Changing a minibinder against MsrB, one mutant at a time

The starting design is a helical minibinder of 73 residues that rests its first helix, part of its third helix and its tail against peptide methionine sulfoxide reductase MsrB from Bacteroidota. All structures and binding outcomes here are computed, not measured.

Target sequence: MNWNDVLNYSKNNPAPDRQVKKSDAEWKQQLTPEQYRVTRHHGTEVPFSGEYCEAHSPGVYACVCCGTELFDSTLKFDSGTGWPSFTEPVKDNVIRYIKDSSYGMVRIEVLCNVCEAHLGHVFPDGPAPSGLRFCINSASLKKVDRSAVTT

Starting design: QLTKEERHARNLDYFAIFIAMAEKYGLNEELEEIFAFIHRKAGTEEEFDEVFEKIAALFQKLFKKHGLRFAPP

Modelled complex:
Amino acid sequence: MNWNDVLNYSKNNPAPDRQVKKSDAEWKQQLTPEQYRVTRHHGTEVPFSGEYCEAHSPGVYACVCCGTELFDSTLKFDSGTGWPSFTEPVKDNVIRYIKDSSYGMVRIEVLCNVCEAHLGHVFPDGPAPSGLRFCINSASLKKVDRSAVTT
Amino acid sequence: QLTKEERHARNLDYFAIFIAMAEKYGLNEELEEIFAFIHRKAGTEEEFDEVFEKIAALFQKLFKKHGLRFAPP
């Protein structure tokens, strides 16, 4: 996966394997105030404040709203930005890509493709081989640890 | 698309992030010109949002000058 793939997905997103639709009130009742603000209403967490900013243990990061597996810990890297960062998703159809032309910038917003939770943005300034940095709010994620099992 | 209320909330989030970054990297004394711009242009909440893209551009220029990138999630 590379930046050209991201740009192509932003024009024609892959179909998700399933859909989860709930009312705004149902999401609000299920989520903490911060999770709700970030995932359902496009909030952005303060840098260096998130639970997963410095997390390194083996596991999978799932959408906090619907539980869809989004990122693997092996794809996480230290970006120095104050937010958790990943080089690619676990598979192509779990993320939805939306062009965002705000603030004189052209960015690609990333959502959970199953429930449309706001996750963050993807940038072309990440490490090889993808060259991508998925910059994600910790409040949008729930880590499922693989515990001490590394294989 | 963001609603007007969601766009306002994101502007406030981004402003807080700008201030947190400036404080973290010791740039507080260089904010004086940006605050002077804000005082001249933004007298109300709606006026703040109307000029916020210029406020954001000023912060981004300052961070770029110091080798810092503003790219929140």

Along the first helix, the binder's R10 and D13 form salt bridges with the target's D100 and R37, and the binder's Y14 hydrogen-bonds to the target's R107. The first and third helices both meet the target's Y103, while the prolines ending the tail lie against the target's W83. From here on, binder residues are given by position, and names such as W83 belong to the target.

Each mutant is made from the working design, the best so far. The first changes E to L at position 6, Y to L at 25, E to I at 53 and A to L at 71. The old residues touch H41, G80 (faintly), Y103 and F123, respectively. Following these changes, the target is predicted to be bound less well than by the working design. Leucine 71 adds M105, but the lost hydrogen bond to H41 and position 53's lost contact with Y103 may outweigh that.

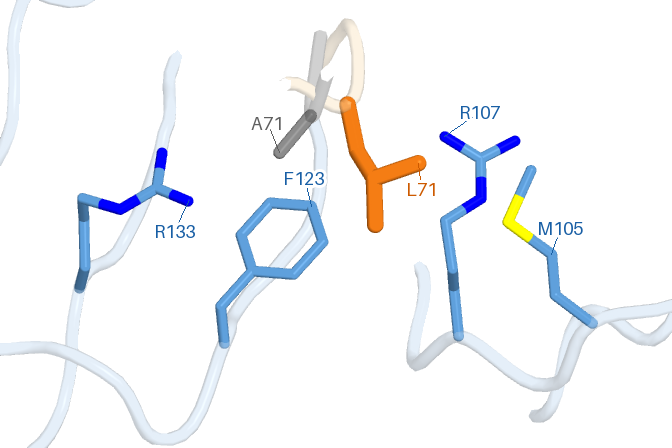
A to L at position 71, old side chain gray and new orange, with the target's M105, R107, F123 and R133 in blue. Each close-up shows one of several predicted models, with close polar atoms joined by dashes; some don't hold up in repeat predictions, and the text doesn't count them.

Next come D to H at position 13, F to S at 52, E to L at 53 and Q to N at 60. The aspartate pairs with R37, positions 52 and 53 lie against Y103, and 60 grazes Y103 and M105. This mutant is predicted to be strongly affinity-lowering. No reliable pose emerges, so blaming the removed charge or aromatic ring is conjecture.

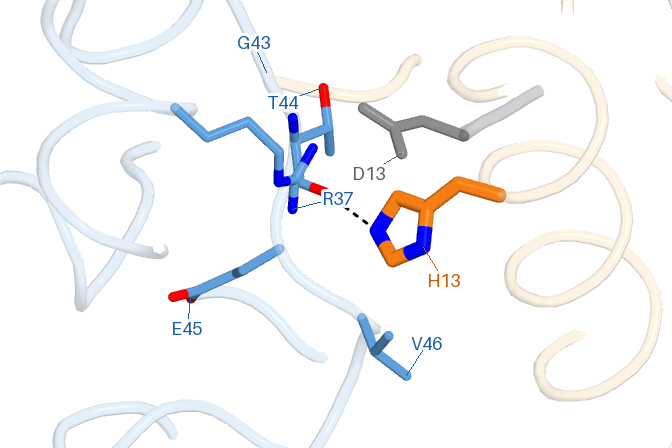
D to H at position 13, near the target's R37 and T44.

A to V at position 56 replaces a residue that only brushes Y103. Predicted binding goes down. The valine now sits against Y103, and the backbone at 72 gains a hydrogen bond to R107, so the contacts do not explain the decline.

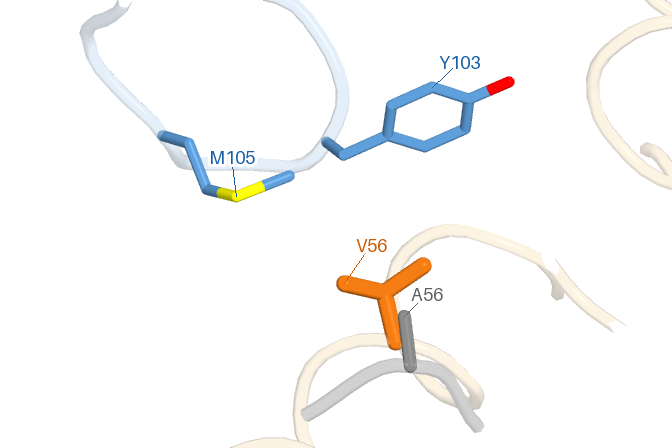
A to V at position 56, with the target's Y103 and M105.

R to K at position 10 alters a residue that pairs with D100, hydrogen-bonds to S102 and Y103, and lies near R107. Carrying it, the binder is expected to bind much like the working design, which stays unchanged. Lysine keeps only the packing against Y103. New contacts from position 53 to the Y103 backbone and from 60 to M105 may compensate.

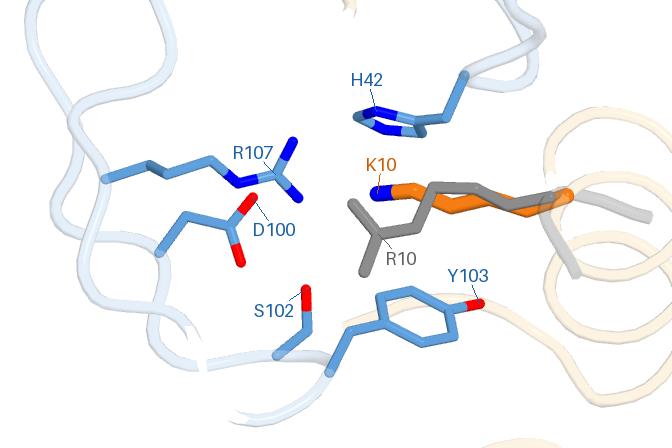
R to K at position 10, among the target's D100, S102, Y103 and R107.

P to I at position 72 replaces a proline resting on W83. Following this change, the target should be bound more weakly, by prediction. Isoleucine keeps W83, adds T44 and bonds through its backbone to R107, while position 14 loses T44. Proline's ring restricts the backbone, so a looser tail may be the cost.

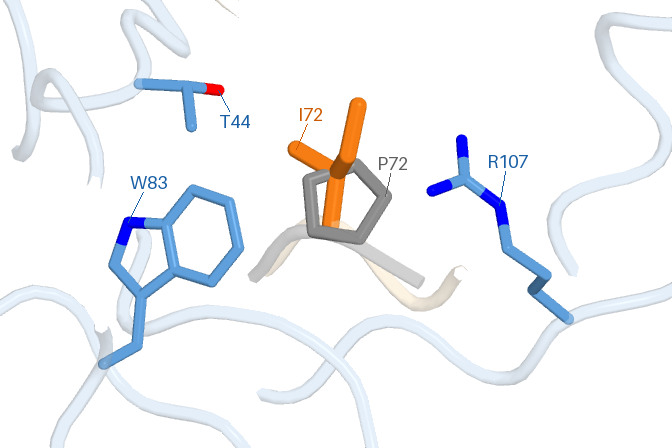
P to I at position 72, with the target's T44, W83 and R107.

Another mutant combines E to S at position 6, Y to S at 14, I to V at 17 and A to I at 71. Beforehand, 6 meets H41; 14 meets T44, Y103 and R107; 17 meets T44, P47 and W83; and 71 meets F123. The combination is computed to be affinity-lowering. Positions 6 and 17 keep their partners and 71 adds M105 and R107, but serine 14 scarcely reaches the target and the tail prolines shed contacts. Losing the tyrosine is a plausible cause.

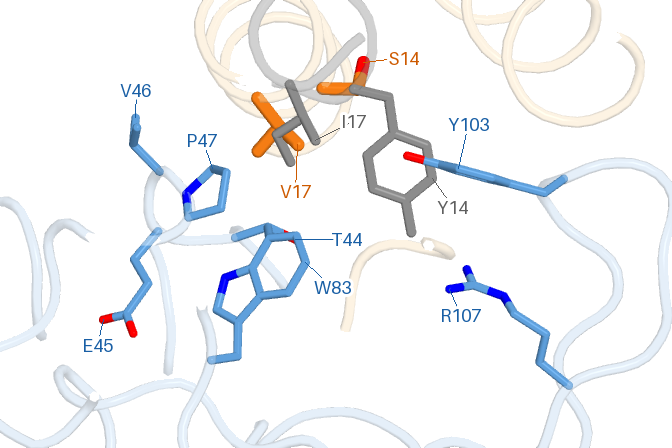
I to V at position 17 and Y to S at 14, near the target's T44, P47, W83 and Y103.

Now take Y to F at position 14, I to Q at 17, F to Y at 52 and E to D at 53. Position 17 touches T44, P47 and W83, and the others all touch Y103. Predicted binding goes down sharply, and the binder cannot be placed with confidence. A polar glutamine may suit P47 and W83 poorly, and phenylalanine lacks the hydroxyl for bonding to R107, but neither change is tested alone.

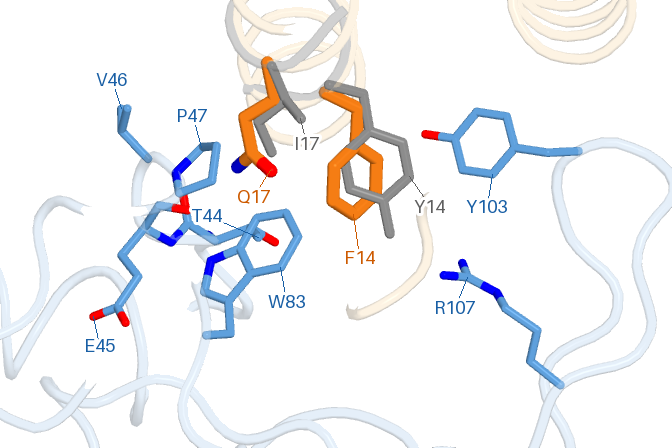
I to Q at position 17 and Y to F at 14, laid onto the earlier design's pose beside the target's P47, W83, Y103 and R107.

M to I at position 21, A to D at 71 and P to I at 72 come together. The methionine has no steady partner, the alanine touches F123 and the proline W83. With them, the binder is predicted to bind worse than the working design. Aspartate 71 pairs with R133 but nears the like-charged D125, and position 72 leaves W83 for T44 and R107. The proline change, unfavorable alone, is a likely contributor.

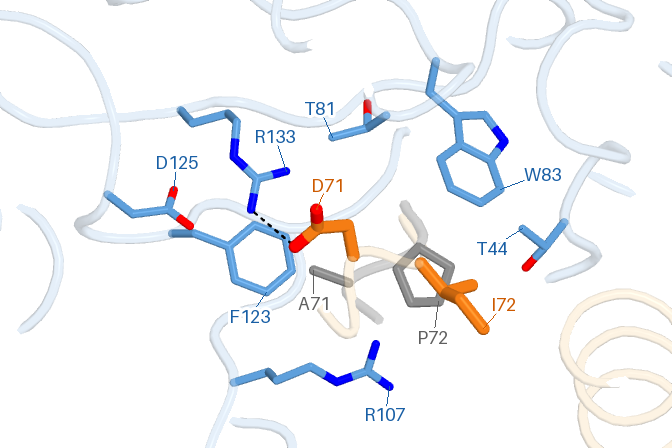
P to I at position 72 and A to D at 71, with the target's W83, R107, D125 and R133.

K to L at position 24, A to S at 56 and P to L at 72 replace residues that touch F48, Y103 (lightly) and W83. Following these changes, the target is expected to be bound far less well. The pose is too uncertain to read, though the proline is again among the losses.

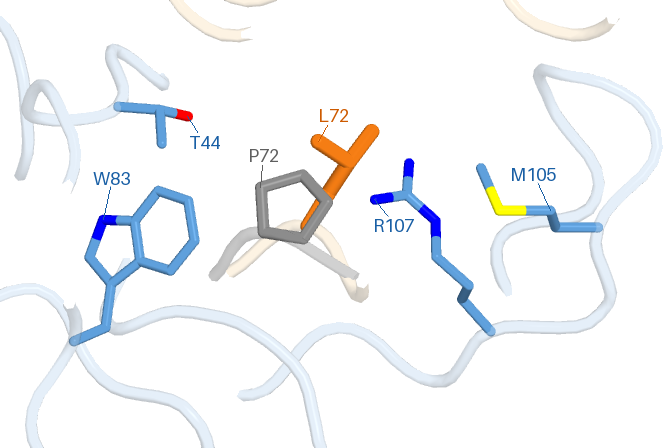
P to L at position 72, near the target's T44, W83, M105 and R107.

The next mutant has Y to I at position 14, K to N at 24, F to Y at 52 and Q to I at 60. Position 24 touches F48, and the rest meet Y103, position 60 only faintly. It is modelled as strongly affinity-lowering. No trustworthy pose shows why, but removing tyrosine 14 is again a candidate.

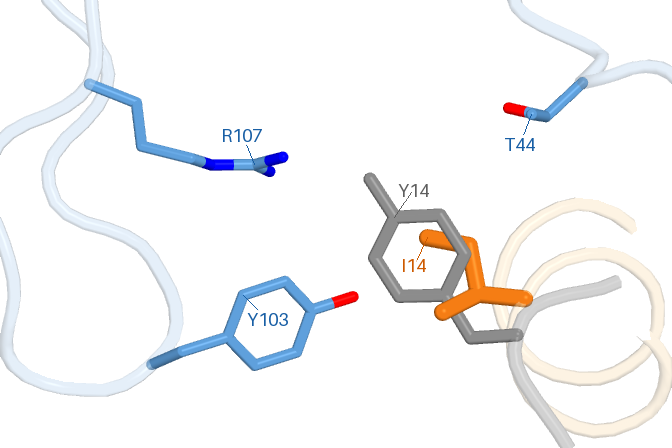
Y to I at position 14, with the target's T44, Y103 and R107.

I to A at position 17 shortens a side chain lying against T44, P47 and W83. Predicted binding goes up, and this becomes the working design. Alanine keeps P47 and W83, position 14 now packs against R107, and position 21 reaches F48 and T81. The smaller residue probably lets the helix settle closer.

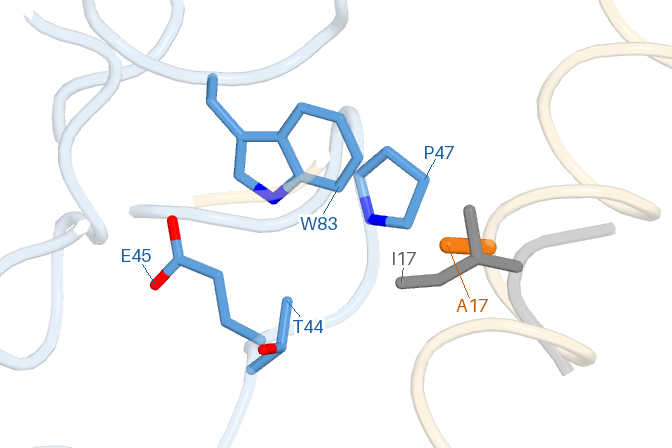
I to A at position 17, with the target's T44, P47 and W83.

N to G at position 11, K to R at 24 and A to V at 56 follow. The asparagine hydrogen-bonds to Y103, the lysine touches F48 and the alanine skims Y103. Carrying these, the binder is predicted to bind worse than the working design. Arginine keeps F48 and valine finds M105, but glycine gives up the hydrogen bond and may also weaken the helix.

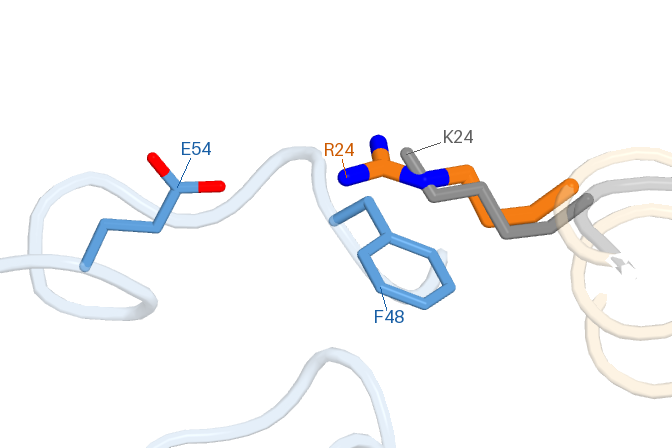
K to R at position 24, with the target's F48 and E54.

E to R at position 53 reverses the charge of a residue lying against Y103. Afterward, the target is expected to be bound less well. Arginine finds no steady partner, suggesting that the glutamate's contact is useful.

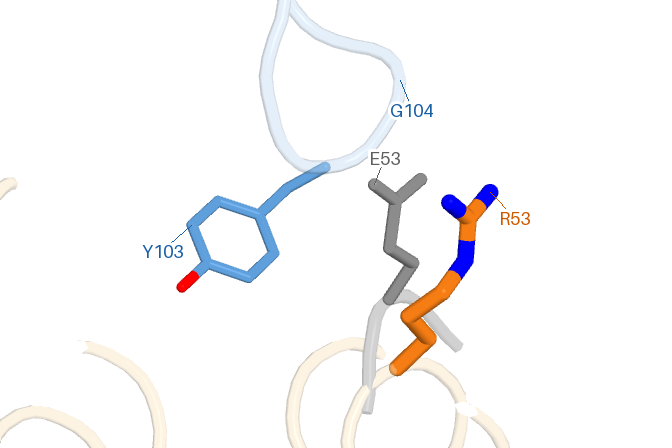
E to R at position 53, near the target's Y103 and G104.

Consider Q to G at position 1, K to R at 24 and K to Q at 54. Position 1 grazes I98 and K99, 24 touches F48, and 54 has no lasting contact. This mutant is computed to be strongly affinity-lowering. Arginine still meets F48 and the other two have no steady partner, so the contacts leave this large drop unexplained.

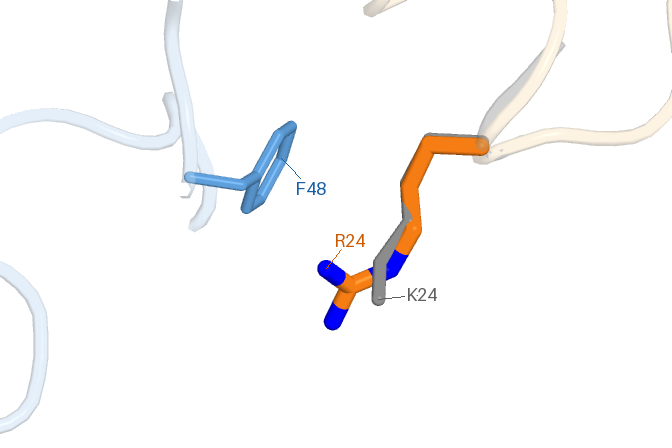
K to R at position 24, beside the target's F48.

R to K at position 69 changes a tail residue that hydrogen-bonds to the backbones of S79 and D125, close to the like-charged R133. Predicted binding stays about level, and the arginine is kept. Lysine holds D125 but loses S79, perhaps offset by less repulsion from R133.

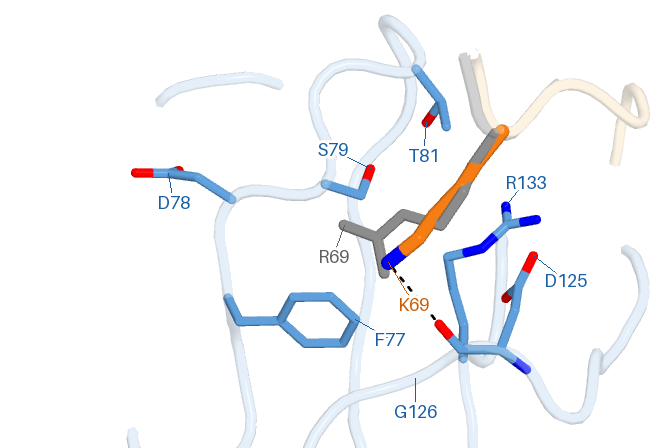
R to K at position 69, among the target's S79, D125 and R133.

Another mutant joins M to I at position 21, K to R at 24, A to V at 56 and A to D at 71. Beforehand, 21 touches F48 and T81, 24 touches F48, 56 brushes Y103 and 71 touches F123. Carrying these, the binder is predicted to bind better, and all four enter the working design. Isoleucine 21 moves onto P47 and W83, arginine keeps F48, valine meets Y103 and aspartate pairs with R133. Each change also appears in a losing mutant, so context seems to matter. Isoleucine 21, which had no steady contact before, may use room opened by alanine 17.

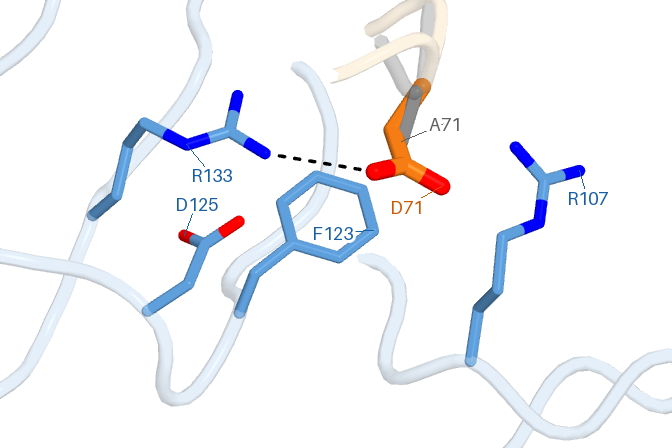
A to D at position 71, with the target's F123, D125 and R133.

Next are R to E at position 7, A to V at 20 and F to M at 52. The arginine grazes Y103, the alanine touches P47 and the phenylalanine lies against Y103. Following these changes, the target is predicted to be bound better, and all three are carried forward. Positions 20 and 52 keep their partners, while glutamate 7 has none. A snugger nonpolar fit is possible, but no single change can be credited.

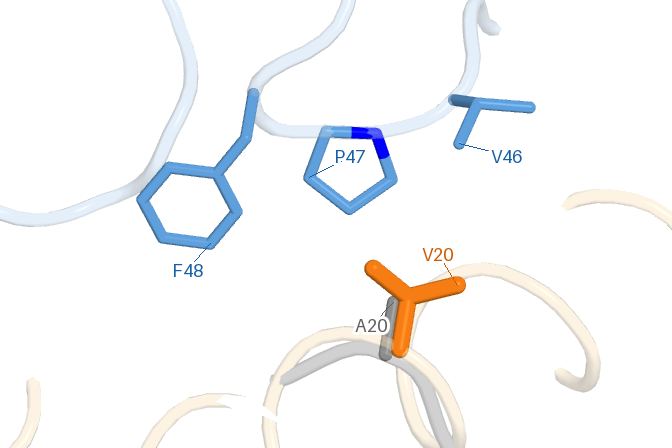
A to V at position 20, beside the target's V46, P47 and F48.

N to G at position 11 is then combined with K to H at 41 and L to V at 68. Only the asparagine has a steady contact, its hydrogen bond to Y103. Predicted binding goes down. Glycine hardly reaches Y103, position 10 loses its hydrogen bond to that residue and 56 its packing. Despite a new backbone bond from position 7, the hold on Y103 probably loosens.

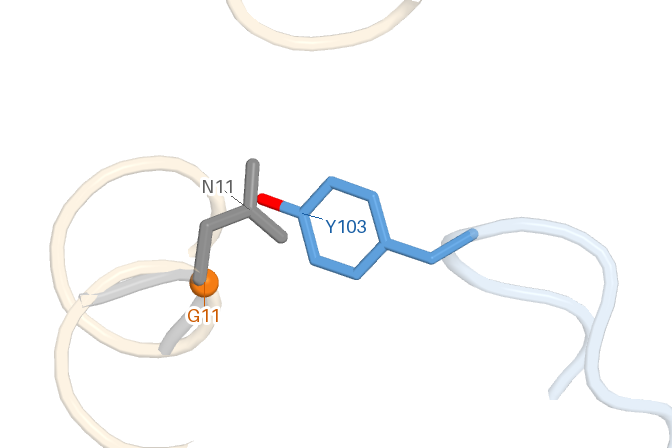
N to G at position 11, with the target's Y103.

The best design therefore carries E at position 7, A at 17, V at 20, I at 21, R at 24, M at 52, V at 56 and D at 71. It is predicted to bind far better than the start, with a confidently modelled interface.

Final design: QLTKEEEHARNLDYFAAFIVIAERYGLNEELEEIFAFIHRKAGTEEEFDEVMEKIVALFQKLFKKHGLRFDPP

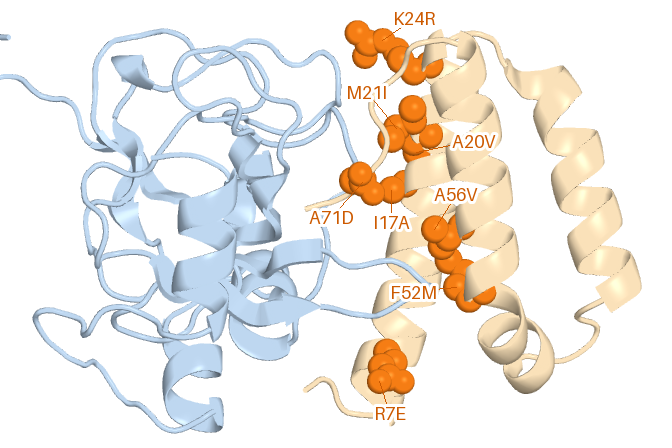
The whole final complex, target pale blue and binder pale orange, with side chains that differ from the start as orange spheres.

Over the target's P47 and W83, the predictions favor a fitted nonpolar surface, with a small alanine at binder position 17 and, on evidence from combined changes only, valine at 20 and isoleucine at 21. Around Y103 they favor keeping asparagine at 11, tyrosine at 14 and glutamate at 53, with a nonpolar residue such as methionine at 52. Valine at 56 depends on its setting. The prolines at 72 and 73 hold the tail against W83, although 73 is never varied.

Among the charged positions, the favored design keeps aspartate 13 opposite R37 and a long basic side chain at 24 against F48. Arginine and lysine serve about equally at 10 and 69. Aspartate 71 touches F123, but its salt bridge to R133 is absent from the final model and should not be relied on. The predictions argue against replacing proline 72 or reversing the charge at 53 and, less directly, against glycine at 11, a hydroxyl-bearing residue at 52 or giving up tyrosine 14.